# Design review: a minibinder against a putative pterin-4-alpha-carbinolamine dehydratase

The most distinctive residue of this site is a histidine. It sits in the loop just before a target strand, with a proline right after it, and more histidines lie nearby on the strand, on a neighboring helix and in a second loop. A binder here has to suit these aromatic, polar rings as well as the greasy helix face beside them.

The target is a putative pterin-4-alpha-carbinolamine dehydratase from a Chitinivibrionales bacterium, a family of enzymes that helps recycle the pterin cofactor.

Target sequence: MSLAEKKCKPCEAGTPPLDEQQENELIEQLKGWHLNRQGKHKISKTFEFPGFLDAVRFVVELGHVAEAEGHHPDIHVYYNKVVVDLWTHKIGGLSENDFVMAAKADQINLAAARP

Starting binder, 91 residues: GEEEEEEEELRRRKRIFKFFLKIRKALKEAKENGEKEARIRLSDDGFIEFPLAPPPGMSPEEYEKEMEKDFEEFEEELEEEFEEFFEELES

This is the structural model for those sequences.
């Protein structure tokens, strides 16, 4: 089962963040995501679109998926560019949910690119 | 079946339309209040942020005109998609 096919799971209080080996294994399943370990660990990707309307469509769909999964990114929209930041606030770092959501964001972007 | 796929697409289009209106409202309010950004909260965590400052290489006046034009075009496009979908369901 690919990351994009998984569902986000409720994060239990006291669950430790992923360690670096786990982060490395998960980030290898993604393409174009940057893993930032300065401070709280997070992953980020910039999505670029032909225009503002394409960016808005992406953001709306990602927001819907995030609501359905119960796991929400921080999204910054710079006209035709969208920066998606993912981390798990409750644990102060990365969980598998962050990587699941990253994979789903990539799936939304690929569907939008088809015609 | 095919009816289930059409119903899901209608729900998706309605969701997109409602969220688009929310974005447009947030941007108008941020501009009227002299704020630097519009922010839409996704839940207790997570957000969508739209800086009101133009991207590099675009003047503030160009940015405002392009944004207003884009929103008007997007709204019209969504209304056409919404009407077309209902017509397909009725036929």
């Amino acid at each position: 089962m690919s990351l994009a096919e998984k569902k986000c799971k409720p994060c239990e209080a006291g669950t430790p963040p992923l360690d670096e080996q786990q982060e490395n294994e998960l980030i290898e399943q993604l393409k174009g995501w940057h893993l930032n370990r300065q401070g709280k660990h997070k992953i980020s990707k910039t999505f670029e679109f032909p225009g503002f309307l394409d960016a808005v469509r992406f953001v709306v769909e990602l927001g819907h998926v995030a609501e359905a999964e119960g796991h929400h990114p921080d999204i910054h929209v710079y006209y035709n560019k969208v920066v998606v930041d993912l981390w798990t606030h409750k644990i102060g770092g990365l969980s598998e949910n962050d990587f699941v959501m990253a994979a789903k964001a990539d799936q939304i972007n690929l569907a939008a690119a088809r015609p | 079946g095919e009816e289930e796929e059409e119903e899901e697409e209608l729900r998706r289009r309605k969701r997109i339309f409602k969220f688009f209106l929310k974005i447009r409202k947030a941007l108008k309010e941020a501009k009227e209040n002299g704020e630097k950004e519009a922010r839409i909260r996704l839940s207790d965590d997570g957000f969508i942020e739209f800086p009101l400052a133009p991207p590099p290489g675009m003047s503030p006046e160009e940015y405002e005109k392009e944004m207003e034009k884009d929103f008007e075009e997007f709204e019209e496009e969504l209304e056409e998609e919404f009407e077309e979908f209902f017509e397909e369901l009725e036929s």

The histidine is the target's His72, followed by Pro73; the others are His64, His76 and His89. In the starting model, the binder's first helix lay along the target helix carrying Val60 and Glu61. Its second strand paired with the target strand from Asp74 to Tyr78, and its second helix covered Phe52, Leu53 and Val56.

Structures and outcomes alike were computed: nothing here has been tested at the bench, and every effect described is a model's prediction. Each step was compared with the reference, meaning the best design so far.

## 1. Phe50, Phe74 and Glu77

The swaps were phenylalanine 50 to tyrosine, phenylalanine 74 to glycine and glutamate 77 to alanine. Together they scored far below the reference, which stayed as it was. Phe50, on the binder's second strand, had packed against the target's Phe52 and Val77. On the second helix, Phe74 had covered Leu53, Val56 and Arg57, while Glu77 formed a salt bridge with Arg57. The model could no longer place the variant reliably, so no new contacts can be read. Losing a large nonpolar side chain and a charge at once probably hurt, but the three swaps cannot be separated.

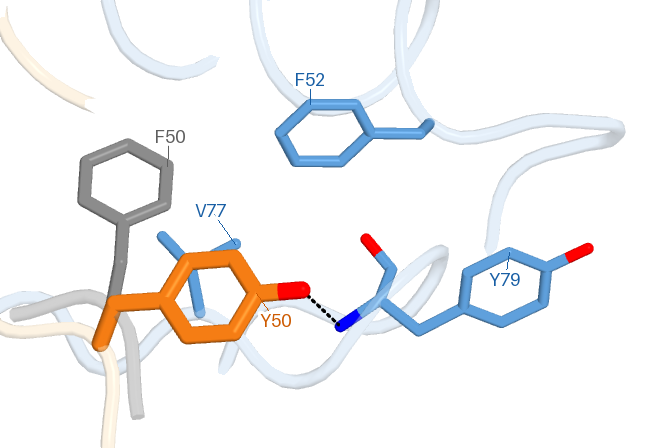
Close-up of binder phenylalanine 50 to tyrosine, with the old side chain in gray, the new one in orange and the target's Phe52, Val77 and Tyr79 in blue. Here and below, any dashes link polar atoms that lie close in one sampled model; the discussion ignores those that don't recur across predictions.

## 2. Ile16

Isoleucine 16 to glutamine was tried alone, and it scored level with the reference, which was kept. This residue sits on the binder's first helix, against the target's Val60. Glutamine held that contact and added a hydrogen bond to Glu61. Elsewhere, binder Asp70 lost its contact with Leu53 and Phe71 its contact with Phe52. The polar gain may have been offset by these losses; either way, the position accepted a polar side chain.

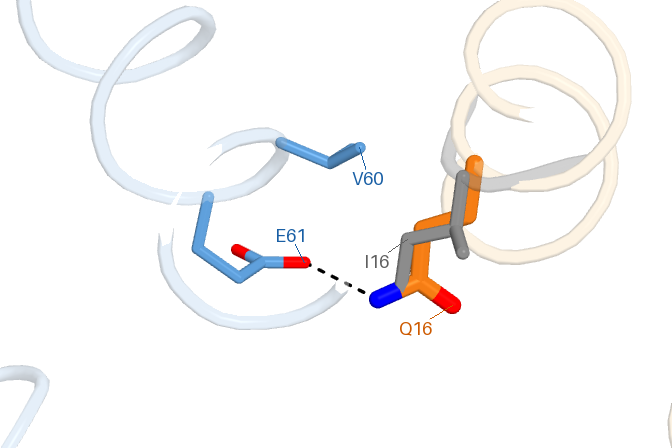
Close-up of binder isoleucine 16 to glutamine, with the target's Val60 and Glu61.

## 3. Ile16 and Phe74

This step combined isoleucine 16 to tryptophan with phenylalanine 74 to asparagine. The pair scored below the reference, so neither swap was carried forward. Tryptophan 16 reached Arg57 as well as Val60, yet the binder's Arg12 lost its salt bridge with Glu61. Asparagine 74 kept Leu53 but gave up Val56 and Arg57. A small polar side chain was probably a poor replacement for phenylalanine on this nonpolar patch, though the tryptophan may share the blame. A new contact between binder Glu66 and Tyr79 did not make up the difference.

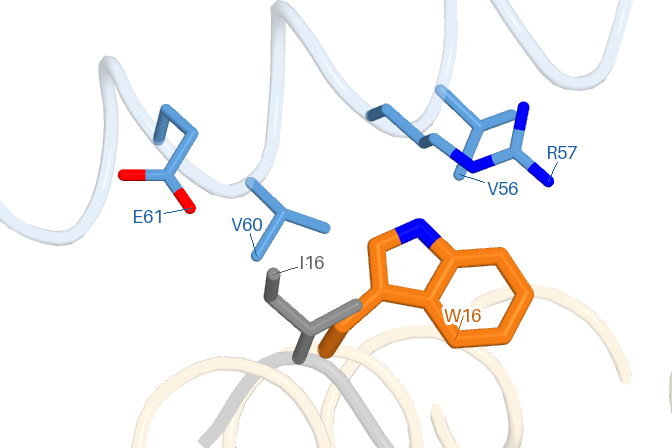
Close-up of binder isoleucine 16 to tryptophan, with the target's Val56, Arg57, Val60 and Glu61.

## 4. Arg12 and Phe74

Arginine 12 to tyrosine and phenylalanine 74 to aspartate came next. They too scored below the reference, which did not change. Arg12, on the first helix, had paired its positive charge with the target's Glu61; tyrosine still touched Glu61 but could not form a salt bridge. Aspartate 74 kept only Leu53 of the three residues phenylalanine had covered. Loss of the charge pair is one likely cause, and a charged group on a greasy patch is another. The step does not say which mattered more.

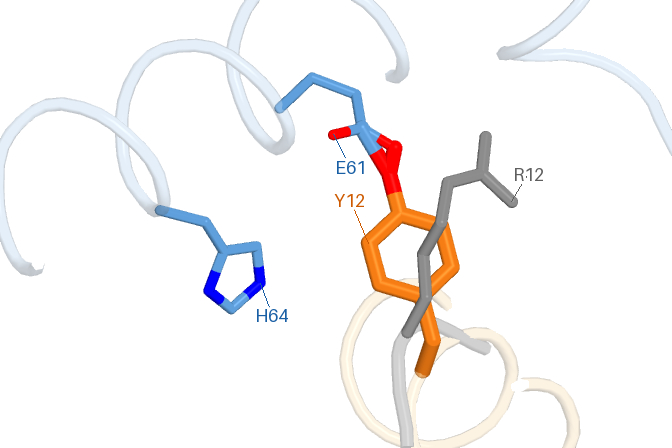
Close-up of binder arginine 12 to tyrosine, with the target's Glu61 and His64.

## 5. Asp45 and Phe50

With aspartate 45 to lysine and phenylalanine 50 to tyrosine, the design scored far below the reference, and both swaps were dropped. Asp45 sits in a binder loop, against the target's His89. Phe50 was again the strand residue resting on Phe52 and Val77. No reliable placement came out of the model, leaving the new contacts unknown. Lysine reverses the charge beside His89, which may have been unfavorable, but tyrosine 50 was present too and the effects cannot be divided.

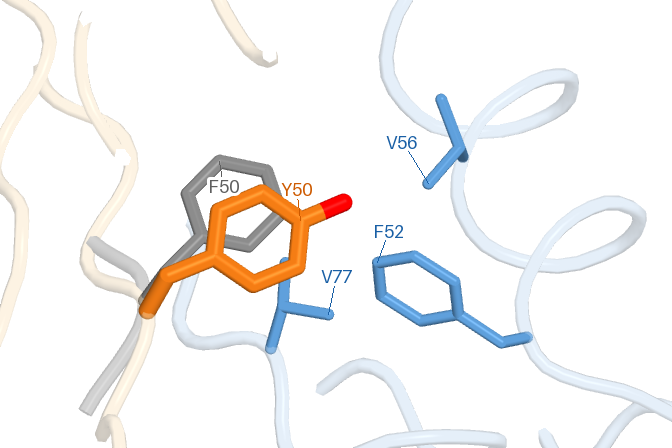
Close-up of binder phenylalanine 50 to tyrosine, with the target's Phe52, Val56 and Val77.

## 6. Ile48 and Glu81

Isoleucine 48 to valine was paired with glutamate 81 to histidine. The result scored above the reference, and both swaps were carried forward. Residue 48, on the second strand, touched the target's Val59 and Ile75 before and after. Residue 81, on the second helix, had no lasting contact with the target in either form. Binder Glu49 gained a contact with His76. Valine is slightly smaller and still nonpolar, so it may simply fit a little better, but the contacts hardly explain the gain.

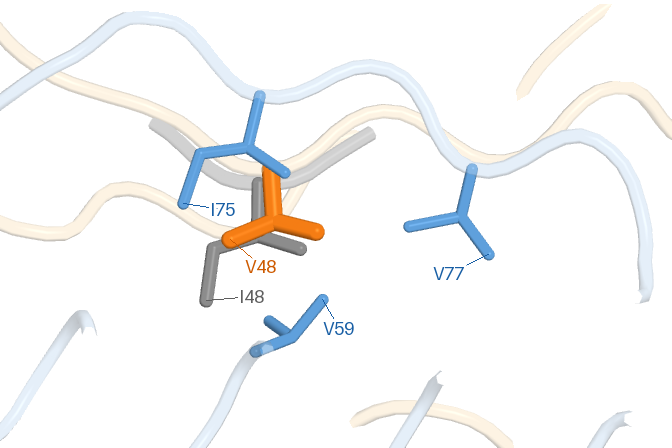
Close-up of binder isoleucine 48 to valine, with the target's Val59, Ile75 and Val77.

## 7. Leu42, Phe47 and Tyr63

Here leucine 42 became alanine, phenylalanine 47 methionine and tyrosine 63 histidine. The trio scored far below the reference, which stayed in place. Leu42, on the first strand, had covered His72. Phe47 had lain on Asp74 and His76 while its backbone bonded to Pro73 and Ile75, and Tyr63 had rested on Tyr79. The variant had no dependable pose. Trimming nonpolar and aromatic surface at three places probably weakened the predicted interface, with no way to single one out.

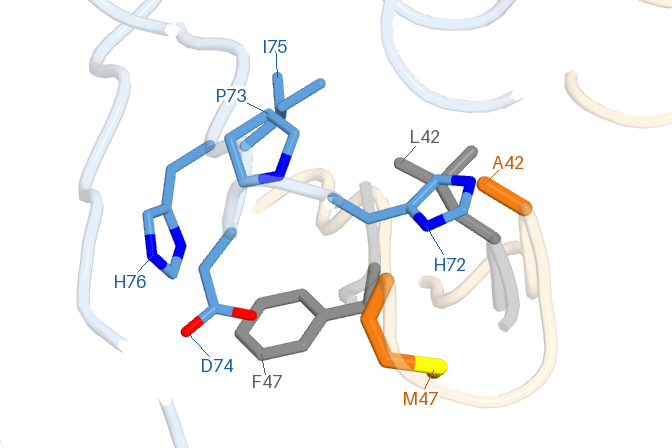
Close-up of binder phenylalanine 47 to methionine and leucine 42 to alanine, with the target's His72, Pro73, Asp74, Ile75 and His76.

## 8. Pro51

Proline 51 to isoleucine, a single swap, scored far above the reference and became part of it. The residue lies at the end of the second strand, against the target's Tyr78. Isoleucine kept that contact and added backbone-to-backbone hydrogen bonding with Val77. The likely reason is basic chemistry: proline has no backbone NH to offer, and isoleucine does.

The first helix also shifted its contacts. Arg15 exchanged its salt bridge with Glu61 for contact with Glu67, Arg12 touched His64, and Phe19 reached Gly63.

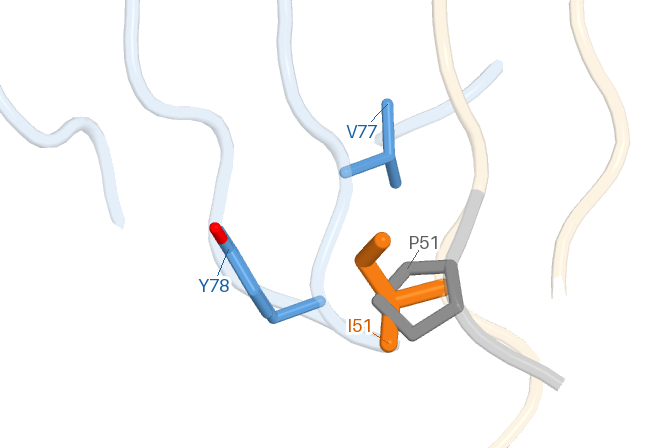
Close-up of binder proline 51 to isoleucine, with the target's Val77 and Tyr78.

## 9. Phe19, Phe47 and Glu66

Phenylalanine 19 to leucine, phenylalanine 47 to tryptophan and glutamate 66 to arginine were tried together. They scored about even with the reference, so none was adopted. Leucine 19 kept Val60 and Gly63 but lost Val59. Tryptophan 47 held its backbone bond to Ile75 and lost the one to Pro73, along with its packing on Asp74 and His76. Arginine 66, on the second helix, settled on Tyr79, which glutamate had hardly reached. That gain may have balanced the losses, though the step cannot show it.

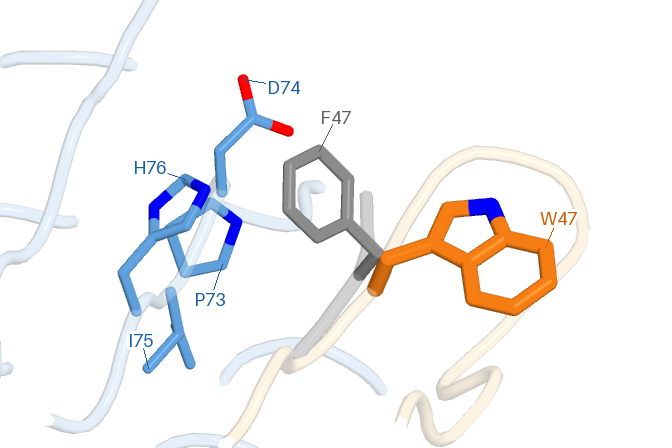
Close-up of binder phenylalanine 47 to tryptophan, with the target's Pro73, Asp74, Ile75 and His76.

## 10. Phe47, Glu49 and Met58

The swaps were phenylalanine 47 to asparagine, glutamate 49 to alanine and methionine 58 to phenylalanine. This set scored below the reference, which was retained. Position 47 kept its backbone bonds to Pro73 and Ile75 and gained another to Asp74, but its side chain no longer covered Asp74 or His76. Alanine 49 kept the strand pairing and lost His76. In the loop, phenylalanine 58 lost Tyr79. Less side-chain cover over the target strand is a plausible cause, shared among the swaps.

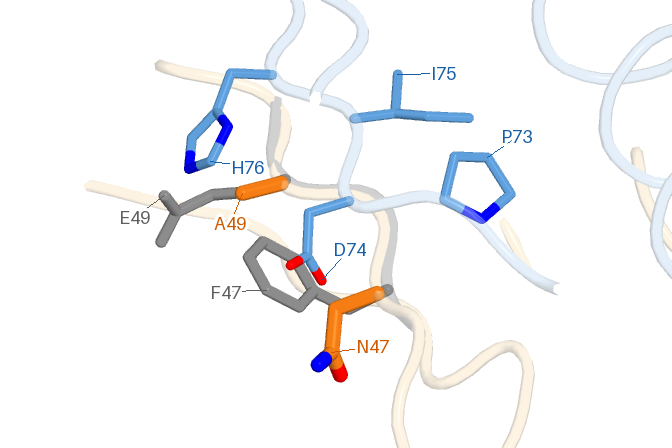
Close-up of binder phenylalanine 47 to asparagine and glutamate 49 to alanine, with the target's Pro73, Asp74, Ile75 and His76.

## 11. Arg15, Phe47 and Glu73

Arginine 15 to leucine, phenylalanine 47 to isoleucine and glutamate 73 to tryptophan scored below the reference as a group, and were set aside. Leucine 15 stayed on His64 but lost Glu67. Isoleucine 47 kept its strand pairing and Asp74, added a backbone bond to Asp74, and lost His76. Tryptophan 73, on the second helix, packed against Leu53. Several contacts were gained elsewhere, so the tally does not explain the drop. Leucine's inability to answer the charge of Glu67 is one possible factor.

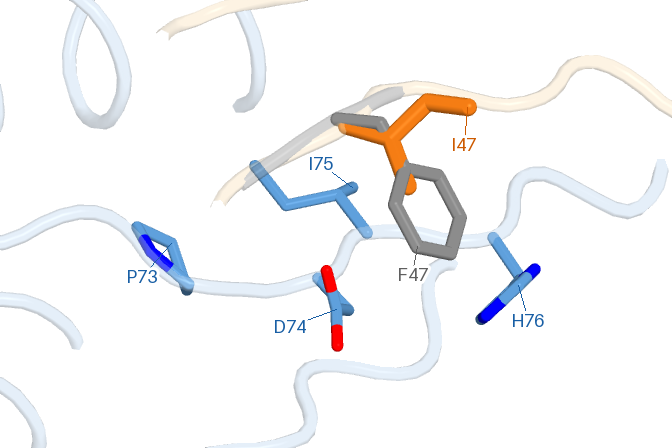
Close-up of binder phenylalanine 47 to isoleucine, with the target's Pro73, Asp74, Ile75 and His76.

## 12. Val48, Phe50 and Phe74

Valine 48 to tyrosine, phenylalanine 50 to tryptophan and phenylalanine 74 to tryptophan scored far below the reference, and the earlier residues stayed. Val48 had fitted against Val59 and Ile75, Phe50 against Phe52, Val56 and Val77, and Phe74 against Leu53 and Val56. The variant could not be placed with confidence. All three new side chains are larger than the old ones, so crowding is a reasonable guess, but no single swap can be blamed.

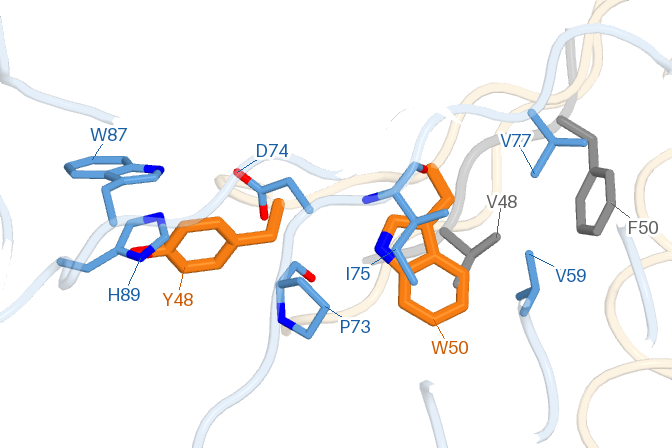
Close-up of binder phenylalanine 50 to tryptophan and valine 48 to tyrosine, laid onto the earlier design's pose, with the target's Val59, Pro73, Asp74, Ile75, Val77, Trp87 and His89.

## 13. Ile16 and Phe74

Isoleucine 16 to glutamine returned, now with phenylalanine 74 to leucine. The score was much the same as the reference's, and neither swap was kept. Glutamine again held Val60 and bonded to Glu61. Leucine 74 kept Leu53 but lost Val56, which binder Ile23 now touched instead; Arg15 lost His64. Leucine is smaller than phenylalanine but still nonpolar, which may be why this pairing cost so little.

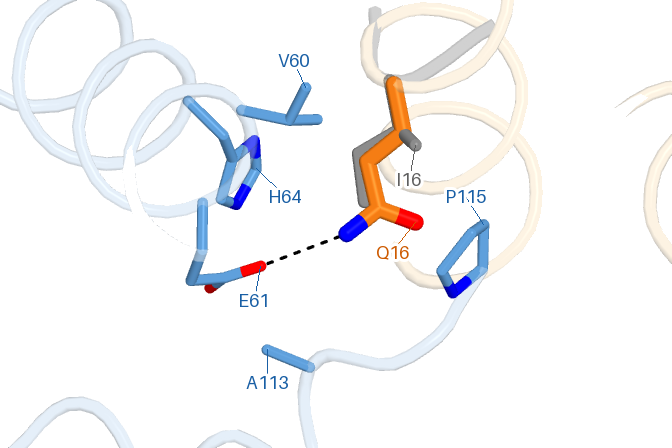
Close-up of binder isoleucine 16 to glutamine, with the target's Val60, Glu61, His64, Ala113 and Pro115.

## 14. Arg15 and Ile16

Arginine 15 to tyrosine joined isoleucine 16 to glutamine. Again there was no real change in score, and the reference stood. Tyrosine 15, on the first helix, kept His64 and Glu67, touched Gly63, and formed a side-chain hydrogen bond to that glycine's backbone. Glutamine 16 behaved as before. The extra contacts brought no predicted gain, and the contacts do not say why.

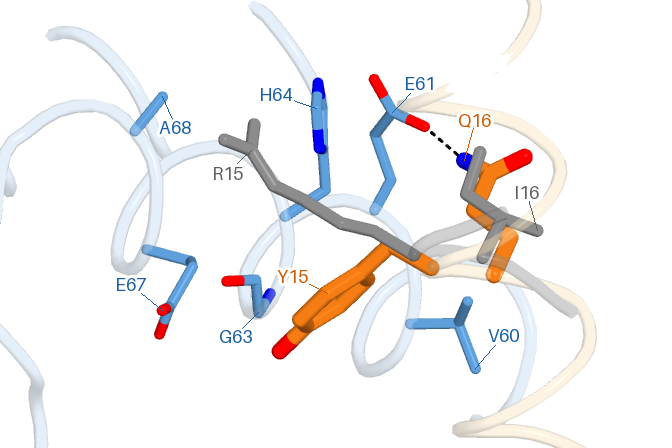
Close-up of binder arginine 15 to tyrosine and isoleucine 16 to glutamine, with the target's Val60, Glu61, Gly63, His64, Glu67 and Ala68.

## 15. Phe47, Phe50 and Asp70

Phenylalanine 47 to tyrosine, phenylalanine 50 to serine and aspartate 70 to asparagine scored far below the reference, which remained unchanged. Phe47 had covered Asp74 and His76, and Phe50 had filled the space by Phe52, Val56 and Val77. Asp70, on the second helix, had hydrogen-bonded to Tyr79. No trustworthy pose was left to compare. Serine is small and polar, a likely poor match for that nonpolar pocket, but the other two swaps may have contributed.

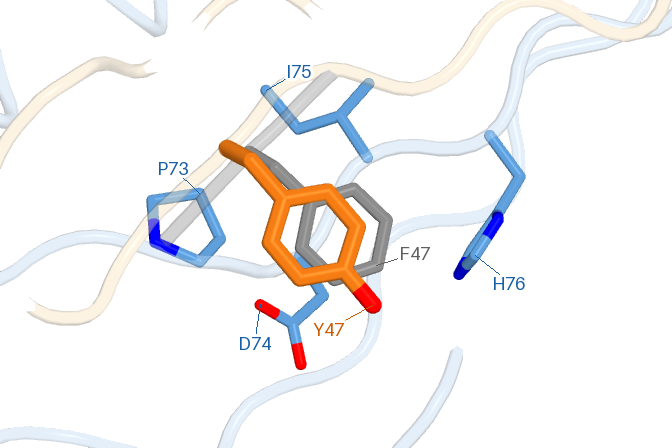
Close-up of binder phenylalanine 47 to tyrosine, with the target's Pro73, Asp74, Ile75 and His76.

## 16. Ile51 and Pro55

Isoleucine 51 to glutamine and proline 55 to glutamate scored below the reference, so isoleucine and proline stayed. Glutamine 51 kept both the backbone bonding to Val77 and the contact with Tyr78. Glutamate 55, in the loop, still touched Tyr79, although binder Tyr63 no longer did. With the direct contacts intact, the drop is only partly explained; more polar side chains may suit this aromatic edge less well.

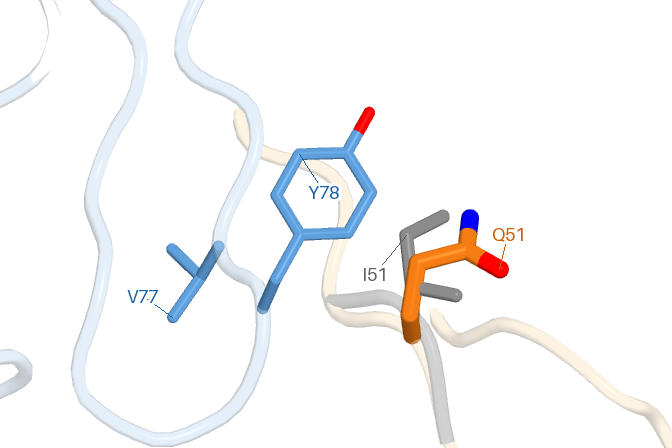
Close-up of binder isoleucine 51 to glutamine, with the target's Val77 and Tyr78.

## 17. Arg15, Ser43 and Asp45

Arginine 15 to tyrosine was combined with serine 43 to glycine and aspartate 45 to glutamate. This trio scored above the reference, and all three swaps were carried forward. Tyrosine 15 made the same contacts as in step 14, including the bond to Gly63's backbone. Glycine 43 gave up serine's hydrogen bond to His72. Glutamate 45 stayed on His89 and added a hydrogen bond to it, perhaps because its longer acidic side chain reaches farther. How the gain divides among the three is unknown.

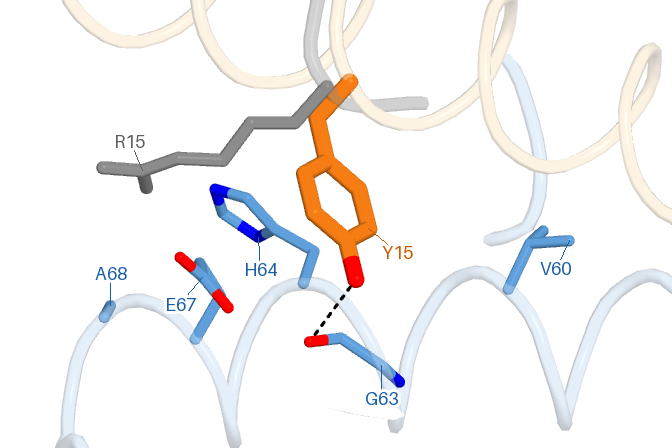
Close-up of binder arginine 15 to tyrosine, with the target's Val60, Gly63, His64, Glu67 and Ala68.

## 18. Phe47 and Phe71

Phenylalanine 47 to isoleucine and phenylalanine 71 to leucine left the score about where it was, and the reference was not altered. Isoleucine 47 kept its backbone pairing and Asp74, lost His76, and gained a backbone bond to Asp74. Residue 71, on the second helix, had no stable target contact before or after. Glu49 picked up a hydrogen bond to His76, while Phe19 lost Val59. Isoleucine is still nonpolar, which may be enough at position 47.

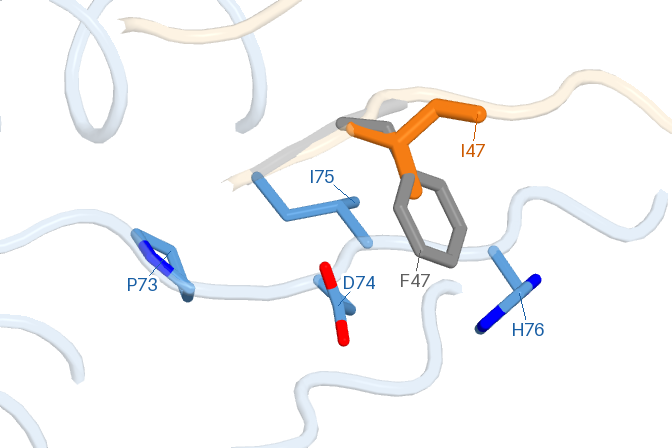
Close-up of binder phenylalanine 47 to isoleucine, with the target's Pro73, Asp74, Ile75 and His76.

## 19. Ile23 and Glu79

Isoleucine 23 to methionine and glutamate 79 to alanine scored below the reference, and neither was kept. On the first helix, methionine 23 packed more firmly on Val56 than isoleucine had. Residue 79 had no lasting target contact in either form. Meanwhile binder Leu27 lost Phe52 and Phe50 lost Val56. The longer methionine may have disturbed its neighbors, but this is only a guess.

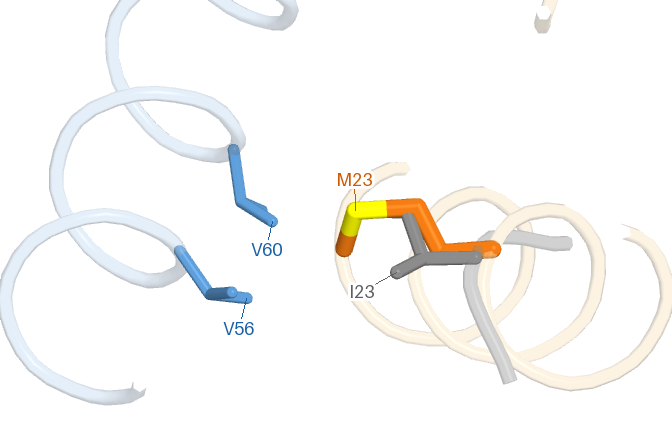
Close-up of binder isoleucine 23 to methionine, with the target's Val56 and Val60.

## The final design

The best design was the one from step 17. It carried six swaps: arginine 15 to tyrosine, serine 43 to glycine, aspartate 45 to glutamate, isoleucine 48 to valine, proline 51 to isoleucine and glutamate 81 to histidine. It scored far above the starting design, with a confidently predicted interface.

Final sequence: GEEEEEEEELRRRKYIFKFFLKIRKALKEAKENGEKEARIRLGDEGFVEFILAPPPGMSPEEYEKEMEKDFEEFEEELEEHFEEFFEELES

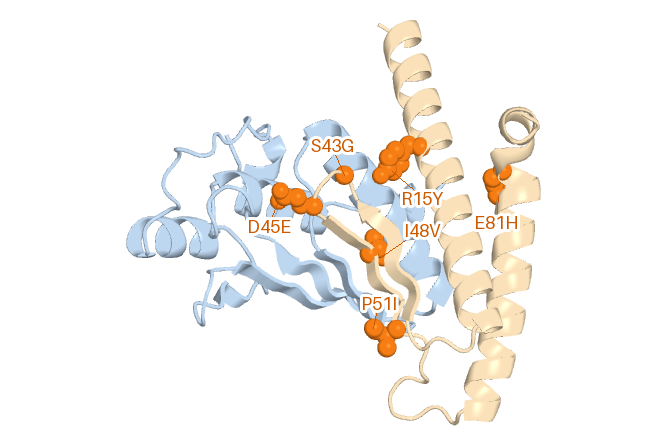
The whole final complex, with the target in pale blue, the binder in pale orange, and the side chains that differ from the start as orange spheres.

## What this target wants from a binder

The predictions favor a binder strand that pairs cleanly with the target's Pro73 to Val77. The clearest lesson is at position 51, where replacing proline alone brought a large gain; a nonpolar residue able to bond through its backbone is favored there. Position 48 favors a compact nonpolar side chain against Val59 and Ile75. Position 47 tolerated isoleucine or tryptophan in some combinations, while the sets containing asparagine, tyrosine or methionine fell.

Phenylalanine is the safest choice at position 50, facing Phe52, Val56 and Val77. Every set that changed it, to tyrosine, tryptophan or serine, fell far, though never in isolation. Position 74 favors a nonpolar side chain against Leu53 and Val56: leucine was tolerated, while sets with glycine, asparagine, aspartate or tryptophan all fell.

On the first helix, keeping arginine 12 opposite Glu61 looks wise. Position 16 accepts isoleucine or glutamine, and position 15 suits a tyrosine that can reach Gly63, His64 and Glu67. Near His89, an acidic side chain at position 45 is favored, glutamate in particular, while the one set with lysine there fell far.

What to avoid, then, is proline in the pairing strand, polar replacements on the Phe52 to Val56 patch, and oversized side chains where the fit is already close. Apart from the swaps at positions 16 and 51 tested alone, these lessons come from combined changes and should be held more loosely.